Interviewer: What surface does the binder cover on this target, an orphan protein from Vibrionaceae?

Designer: It covers a mostly helical surface that mixes charged, polar and hydrophobic side chains, along with a loop carrying aspartate, phenylalanine, methionine and leucine. All the structures and binding effects here are computed estimates that experiments would have to confirm.

Interviewer: The target sequence is: MAMNKYKIFFVLLFIAGNVQAKEDKAAYQDCILQYVTGTEDPSAASMLTHACNQLYVDNFMLSEKDANYNQCLLDYLPDSKNRAVSMKVKQTCNEKHRSFFN

The starting design, a 91-residue minibinder, is: MIEELKEKVKNAKPEELQAPPDPDYPPGVDMSKGDMARAIVRGIGGETEEEKKILMESIIEAAEESGMTIAEIKENPEKFRDKLIEVLEKK

Backbone model:
Amino acid sequence: MAMNKYKIFFVLLFIAGNVQAKEDKAAYQDCILQYVTGTEDPSAASMLTHACNQLYVDNFMLSEKDANYNQCLLDYLPDSKNRAVSMKVKQTCNEKHRSFFN
Amino acid sequence: MIEELKEKVKNAKPEELQAPPDPDYPPGVDMSKGDMARAIVRGIGGETEEEKKILMESIIEAAEESGMTIAEIKENPEKFRDKLIEVLEKK
């Protein structure tokens, strides 16, 4: 039965370490796969990647208005076909969610 | 704790009272005051999460009370420094 004690301890160490790293990485990866894949405009893909990073990785004290702005980008940029549309979407999301916060 | 934050603000370089350029857009165009505040806290710091939170809230409050835009803060960081210290003194 000594093997059961070491086995449980070893598994707990792996699970704990993997869970912490996996949660941060998994949420960002899910965001990328859901919103960035299939995007036709390279500038939209860049902005979507940045939005995923802001919401799920670099979210230190992210305000509600900035979170709503980034979510607006995720909602509308994937359908953008060119840079002009992408910039208009970004401007519109900014005005809708952050116009007085800027 | 408050006095330590005030000392950090007093000793901050002018560029530490500003946000870094937004890589997707020209500097200061689409950056929010919240984005600016997060960047300033990363630069100036704080030893504890509570100190960082107080500094973050104080930066946003200073920007709102002064009415300064991000561009105006970049042009006159010393005026913003003075306002930020004033806000911290009220804590």
């Amino acid at each position: 039965m000594a093997m059961n004690k070491y086995k449980i301890f070893f598994v707990l160490l792996f699970i704990a370490g993997n869970v912490q790293a996996k949660e941060d990485k998994a949420a960002y990866q899910d965001c990328i796969l859901q919103y960035v894949t299939g995007t036709e405009d390279p500038s939209a893909a860049s902005m979507l990647t940045h939005a995923c990073n802001q919401l799920y990785v670099d979210n230190f004290m992210l305000s509600e208005k900035d979170a709503n702005y980034n979510q607006c980008l995720l909602d509308y940029l994937p359908d953008s076909k060119n840079r002009a549309v992408s910039m208009k979407v970004k401007q519109t999301c900014n005005e809708k969610h952050r116009s007085f916060f800027n | 704790m408050i006095e330590e934050l005030k000392e950090k603000v007093k000793n901050a370089k002018p560029e530490e009272l500003q946000a870094p350029p937004d890589p997707d857009y020209p500097p200061g165009v689409d950056m929010s005051k919240g984005d600016m505040a997060r960047a300033i806290v990363r630069g100036i710091g704080g030893e504890t999460e509570e100190e960082k939170k107080i500094l973050m809230e104080s930066i946003i409050e200073a920007a709102e009370e002064s009415g300064m835009t991000i561009a105006e803060i970049k042009e006159n960081p010393e005026k913003f420094r003075d306002k930020l210290i004033e806000v911290l003194e009220k804590k």

Each candidate is compared with the current lead, initially this design. True or false: the binder change R38Y strengthens predicted binding.

Designer: False; predicted binding gets weaker. R38, in the binder's second helix, hydrogen bonds to the target's Q54 and the backbone of D58 and F60, forms a salt bridge with D58, and rests against M61 and L62. The variant cannot be placed reliably, but tyrosine presumably cannot replace arginine's positive charge and fan of hydrogen bond donors.

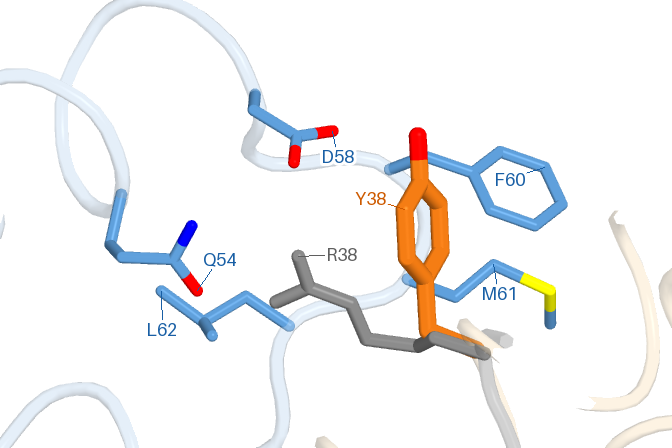
R38Y is overlaid on the earlier pose near target Q54, D58 and F60, with the old side chain gray, the new one orange and target residues blue. The close-ups each come from a single predicted structure, whose polar contacts are dashed; the text follows the consensus of the predictions, so the two can differ.

Interviewer: Briefly: R42K and predicted binding?

Designer: Impairs it. R42, a turn further along that helix, also forms a salt bridge with the target's D58. Lysine keeps the charge, yet the binder's placement becomes uncertain, suggesting that arginine's reach or shape matters too.

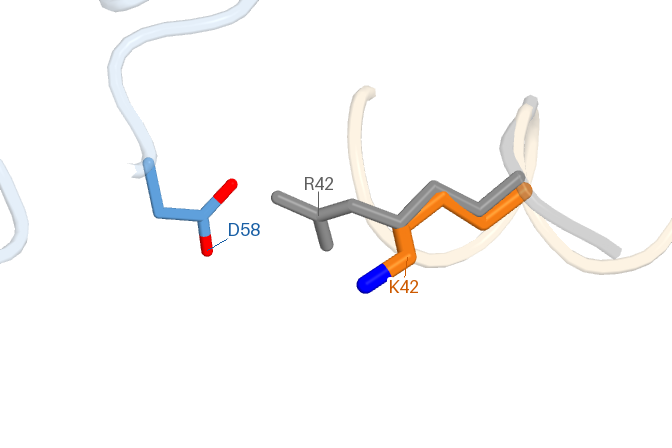
R42K is overlaid on the earlier pose beside target D58.

Interviewer: Is it correct to say that D24E/K53M outperforms the current lead in modelled binding?

Designer: Incorrect; it underperforms. The binder's loop residue D24 only grazes the target's H50, while K53, in the binder's third helix, lies against target M61. No dependable arrangement emerges for this candidate, and the effects of the two changes cannot be separated.

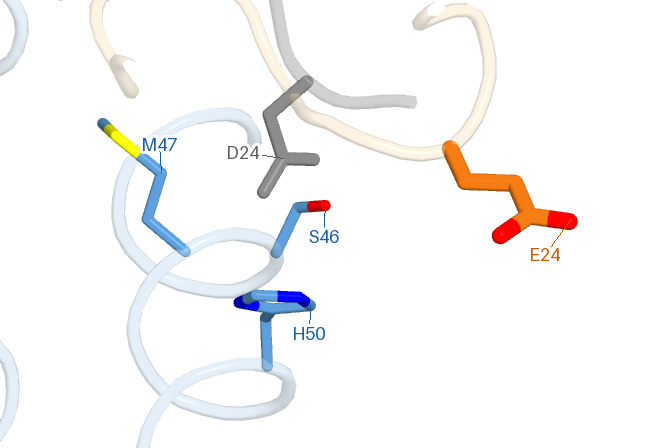
D24E is overlaid on the earlier pose near target S46, M47 and H50.

Interviewer: True or false: G34Y is expected to strengthen binding.

Designer: False; it is expected to weaken it. G34, in the binder's second helix, brushes the target's D66 and F101. A large ring may not fit where glycine sits, though the variant's position is too uncertain to show a clash.

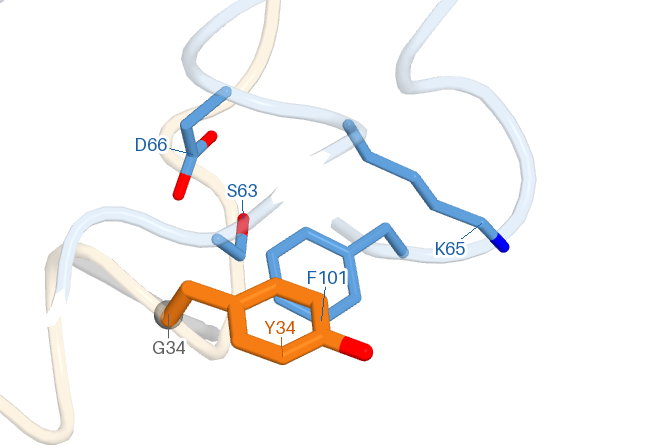
G34Y is overlaid on the earlier pose near target S63, K65, D66 and F101.

Interviewer: Briefly: R38L and computed binding?

Designer: Impairs it, and leaves the binding mode unresolved. Leucine could in principle sit against the target's M61 and L62, but its side chain offers no charge or hydrogen bonds. Taken with R38Y, this suggests that hydrophobic bulk cannot stand in for arginine here.

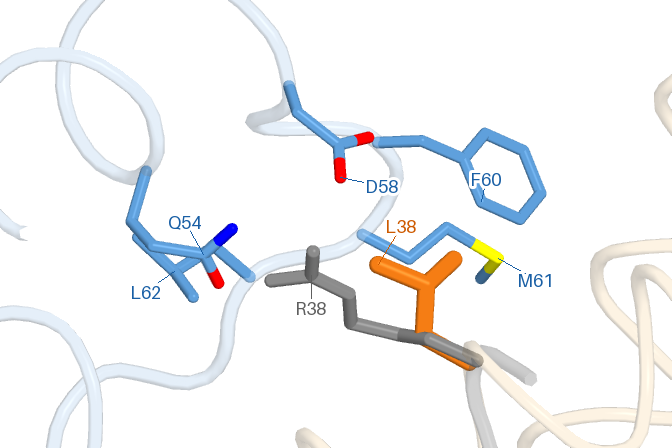
R38L is overlaid on the earlier pose near target Q54, D58, M61 and L62.

Interviewer: Is it correct that S32D beats the current lead in predicted binding?

Designer: Incorrect; it falls behind. The binder's loop residue S32 hydrogen bonds to the target's D66 and touches R98 and F101. The new contacts are uncertain, but replacing a hydroxyl donor with a negative charge probably turns that bond to D66 into a repulsion.

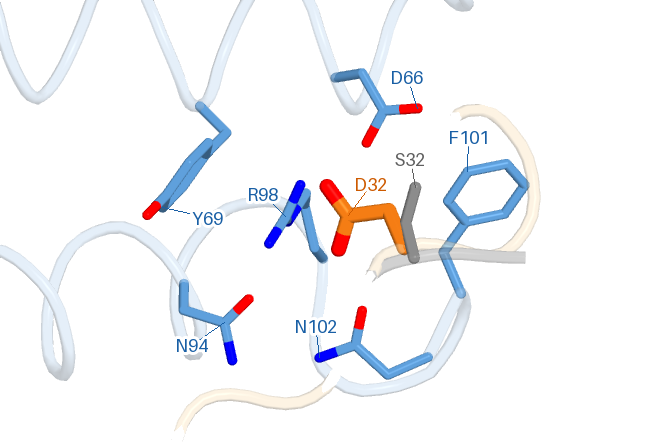
S32D is overlaid on the earlier pose near target D66, R98 and F101.

Interviewer: True or false: D24F/V29Y strengthens modelled binding.

Designer: True, modelled binding improves, and this candidate becomes the current lead. Both changes lie in the binder's loop. F24 only skims the target's H50, as D24 did. V29 had no stable contact, whereas Y29 lies against target H50 and Y69. Binder P26 also gains contact with target M47, and binder D30 with target N94, while binder S32 leaves target F101. A ring reaching aromatic neighbours is a plausible explanation, but neither change is tested alone.

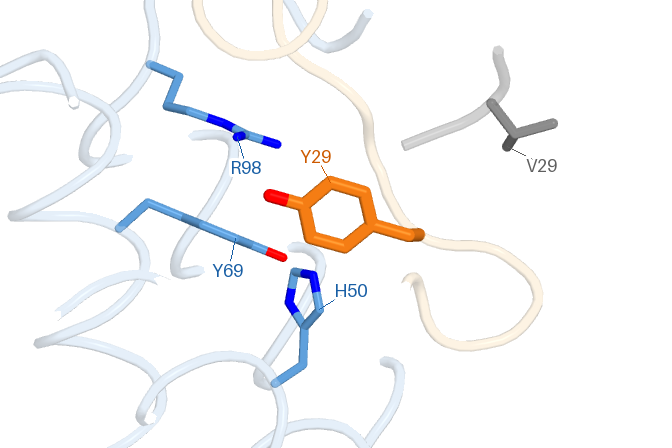
V29Y is shown near target H50, Y69 and R98, with the old binder overlaid on the new pose.

Interviewer: Briefly: R38Y on this new lead, and predicted binding?

Designer: Impairs it severely. R38 still holds the target's Q54 and the loop around D58, and with tyrosine the complex is again poorly defined. The changes in the binder's loop apparently do not make this arginine dispensable.

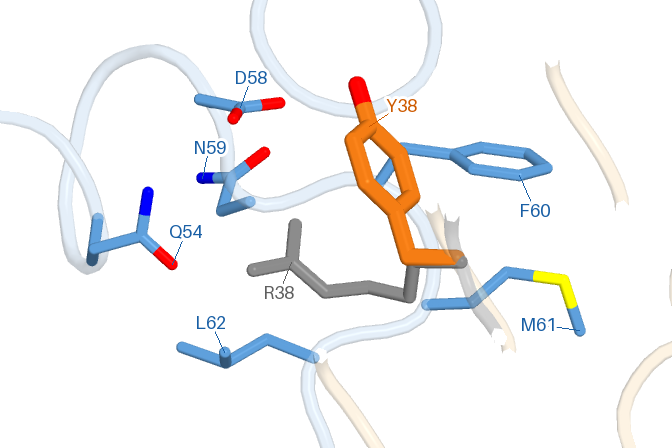
R38Y is overlaid on the earlier pose near target Q54, D58, N59 and F60.

Interviewer: Is it correct to say that K33H outperforms the current lead in computed binding?

Designer: Incorrect; performance is on par. In this lead K33, at the start of the binder's second helix, hardly reaches the target's N102. Histidine settles against target F101 instead, but that contact brings no clear benefit, so K33 stays.

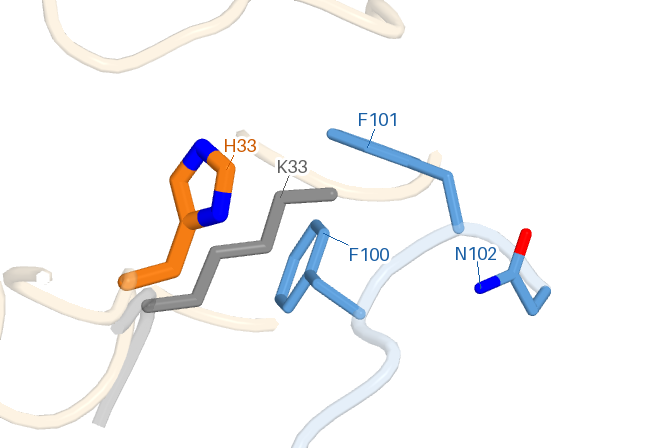
K33H is shown beside target F100, F101 and N102.

Interviewer: True or false: P26Q strengthens predicted binding.

Designer: False; predicted binding gets weaker. P26 sits in the binder's loop against the target's M47 and H50, and the glutamine variant has no reliable placement. Proline restricts the backbone and offers a compact nonpolar surface, and a flexible, polar side chain may give up both advantages.

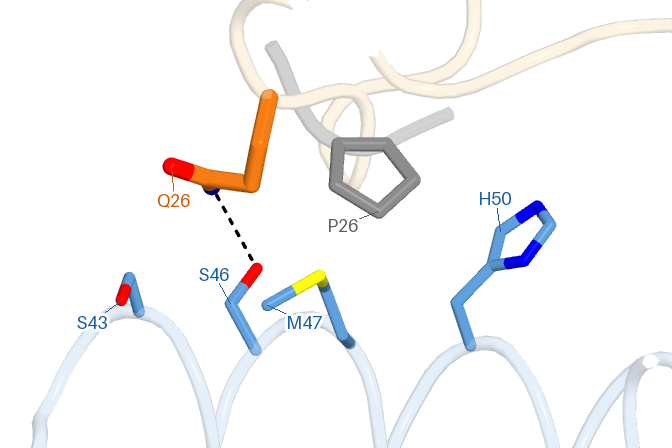
P26Q is shown near target S43, S46, M47 and H50.

Interviewer: Briefly: Y25L and modelled binding?

Designer: Improves it, so L25 joins F24 and Y29 in the current lead. This loop position rests against the target's H50 with either side chain. Elsewhere, binder S32 and K33 regain contact with target F101, including a hydrogen bond between the backbones of K33 and F101. Binder Y29, D30 and K52 lose their contacts with target Y69, N94 and F60, respectively. The smaller leucine may let the loop settle differently, but this exchange of contacts does not clearly explain the gain.

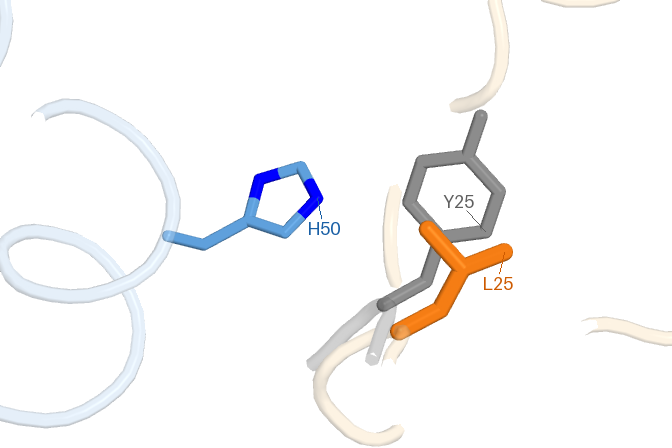
Y25L is shown beside target H50.

Interviewer: Is it correct that Y29F/R38I is expected to bind better than the current lead?

Designer: Incorrect; it is expected to bind far worse. Y29F removes the hydroxyl from the ring lying on target H50, and R38I removes the group that bonds to target Q54, D58 and F60. The resulting geometry is uncertain. Earlier replacements make R38I the likelier cause, although Y29F may contribute.

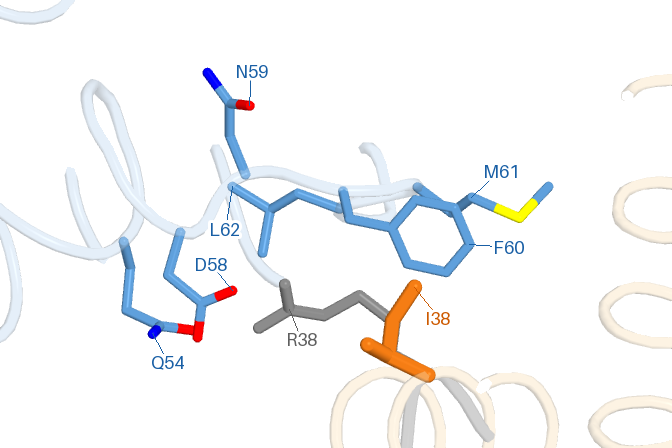
R38I is overlaid on the earlier pose near target Q54, D58, F60 and L62.

Interviewer: True or false: S32V strengthens computed binding.

Designer: False; computed binding gets much weaker. Valine has no hydroxyl to offer the target's D66, and its branched shape may fit poorly beside R98 and F101. There is no trustworthy structure to check, but a loss with a neutral residue suggests that this position needs more than the absence of negative charge.

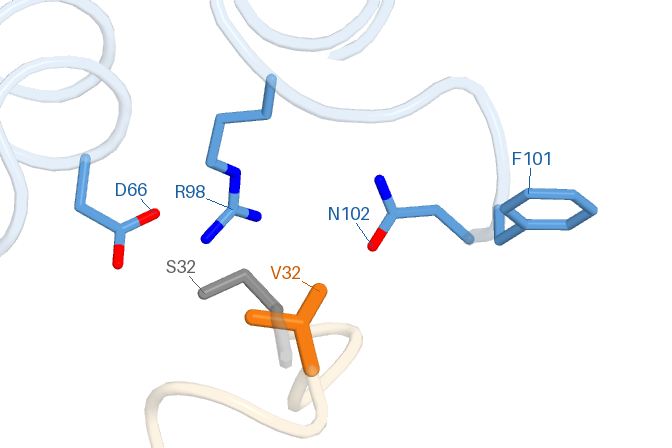
S32V is shown near target D66, R98, F101 and N102.

Interviewer: Briefly: Y29F/R42E and predicted binding?

Designer: Impairs it greatly, with no settled position for the binder. In the current lead, Y29 contacts target H50, while R42 pairs with target D58 and leans on F60. Glutamate would probably repel D58, and even lysine was unfavorable at this position. Still, Y29F again arrives with a partner, so its own effect is unknown.

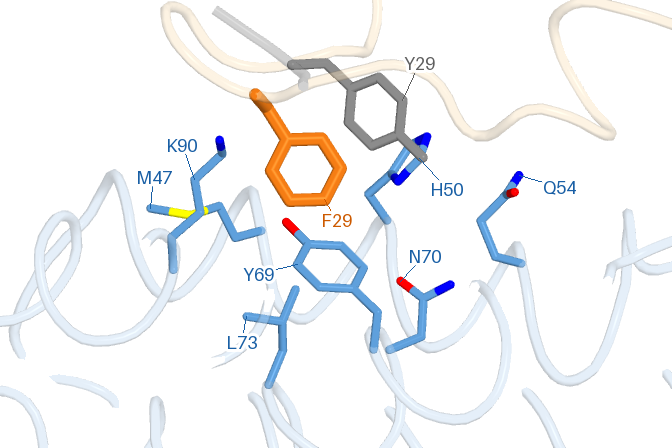
Y29F is shown among target residues including M47, H50, Y69 and L73.

Interviewer: Is it correct to say that P26Q/Y29R outperforms the current lead in modelled binding?

Designer: Incorrect; it underperforms by a wide margin. P26 and Y29 both lie against the target's H50, whereas Q26 makes no lasting contact and R29 only grazes target K90. Binder G28 loses its backbone hydrogen bond to K90, and binder D30 and S32 lose their packing against K90 and F101, although binder K52 regains target F60. The loop seems to loosen its hold. P26Q was unfavorable alone in an earlier lead, but each change's share here is unclear.

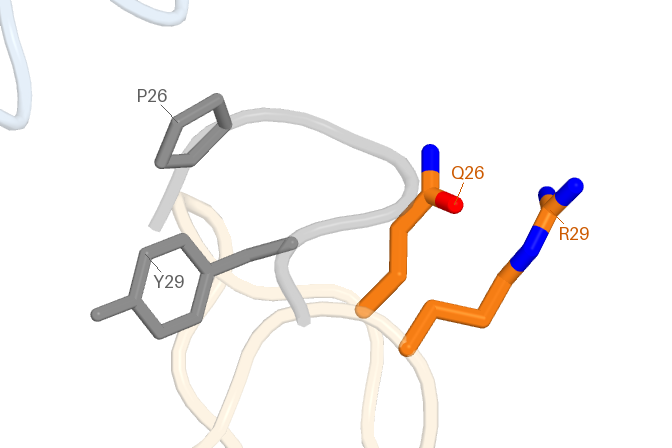
P26Q and Y29R are shown with the old binder overlaid on the new pose.

Interviewer: True or false: S32D strengthens predicted binding when made in the current lead.

Designer: False; predicted binding drops sharply, and the complex is again ill defined. Aspartate would face the target's acidic D66 in place of a hydrogen bond donor. Since aspartate and valine both fare poorly, losing serine's small, hydroxyl-bearing side chain is the likely common cause.

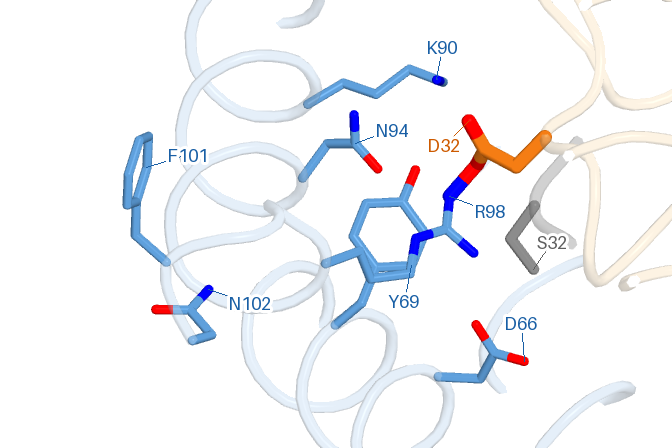
S32D is shown near target D66, N94, R98 and F101.

Interviewer: Briefly: V41W and computed binding?

Designer: Impairs it badly. V41, in the binder's second helix, sits against the target's F60. Tryptophan is also hydrophobic but much larger, so it may crowd that loop of the target, though the variant cannot be positioned well enough to tell.

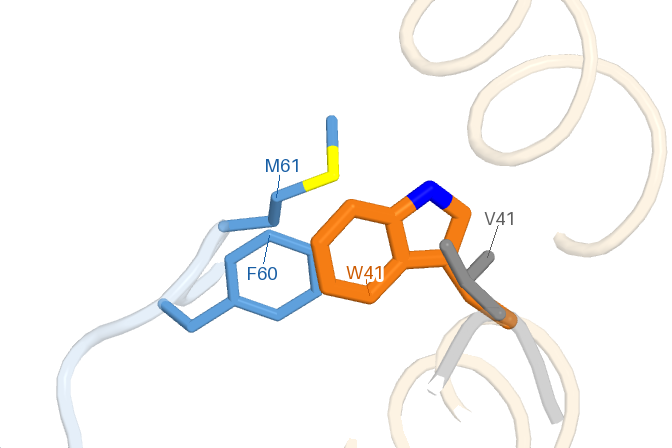
V41W is overlaid on the earlier pose beside target F60 and M61.

Interviewer: Is it correct that G28E outperforms the current lead in predicted binding?

Designer: Correct; it does so by a large margin and becomes the current lead. G28, in the binder's loop, offers only a backbone hydrogen bond to the target's K90. E28 keeps that bond, adds a salt bridge with target R83 and lies against M87. The backbone of binder F24 now hydrogen bonds to target S46, and binder L25 and P26 gain contact with target M47 and M87, respectively. Binder P26, D30 and S32 give up packing against target H50, K90 and F101, in that order. Glutamate probably suits this spot because its charged tip meets an arginine while its nonpolar stem covers a methionine.

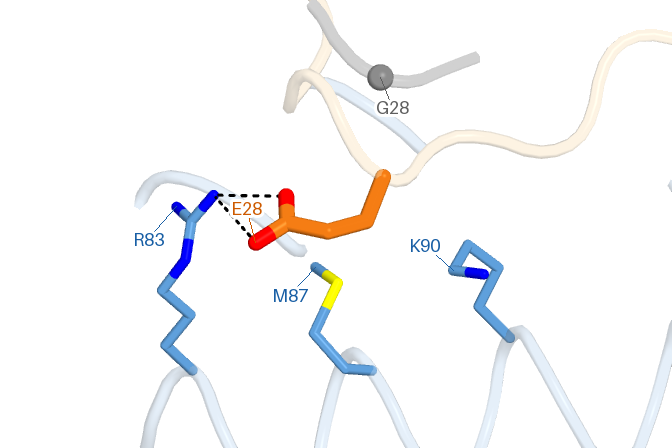
G28E is shown with target R83, M87 and K90.

Interviewer: Which design comes out best overall?

Designer: The one carrying D24F/Y25L/G28E/V29Y. It is predicted to bind far better than the starting design, and its interface is modelled with confidence.

Its sequence is: MIEELKEKVKNAKPEELQAPPDPFLPPEYDMSKGDMARAIVRGIGGETEEEKKILMESIIEAAEESGMTIAEIKENPEKFRDKLIEVLEKK

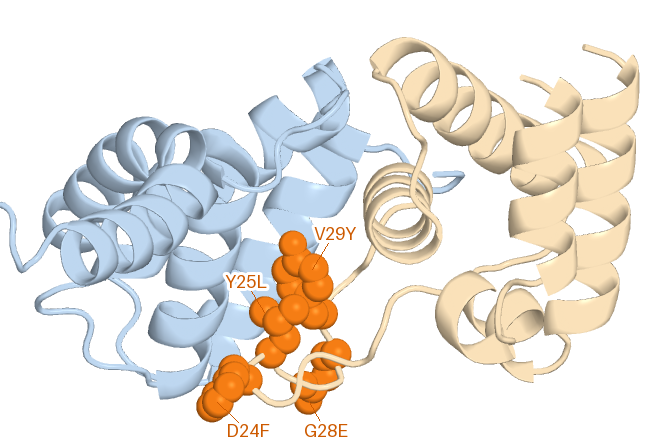
The final complex is shown with the target pale blue, the binder pale orange and the side chains changed by D24F/Y25L/G28E/V29Y as orange spheres.

Interviewer: So what does this target want from a binder?

Designer: The predictions favor a binder loop that lays nonpolar side chains over the target's M47, H50, Y69 and M87. That means leucine over tyrosine at 25, proline over glutamine at 26, and tyrosine at 29, whose benefit is seen only together with F24. They also favor glutamate at 28, facing target R83. In the final model, binder D30 and D35 pair with target K90 and R98, and binder K52, K53 and M56 cover target F60 and M61, though none of those binder positions is changed alone.

Further along, the predictions favor keeping serine at 32 to hydrogen bond with target D66, small residues at 34 and 41, and arginine at 38 and 42. In the final model R38 bonds to target Q54 and pairs with D66 rather than D58, while R42 holds D58. They argue against an acid or valine at 32, large rings at 34 or 41, and hydrophobic or aromatic replacements at 38. At 42, even lysine, with the same charge as arginine, is predicted to weaken binding.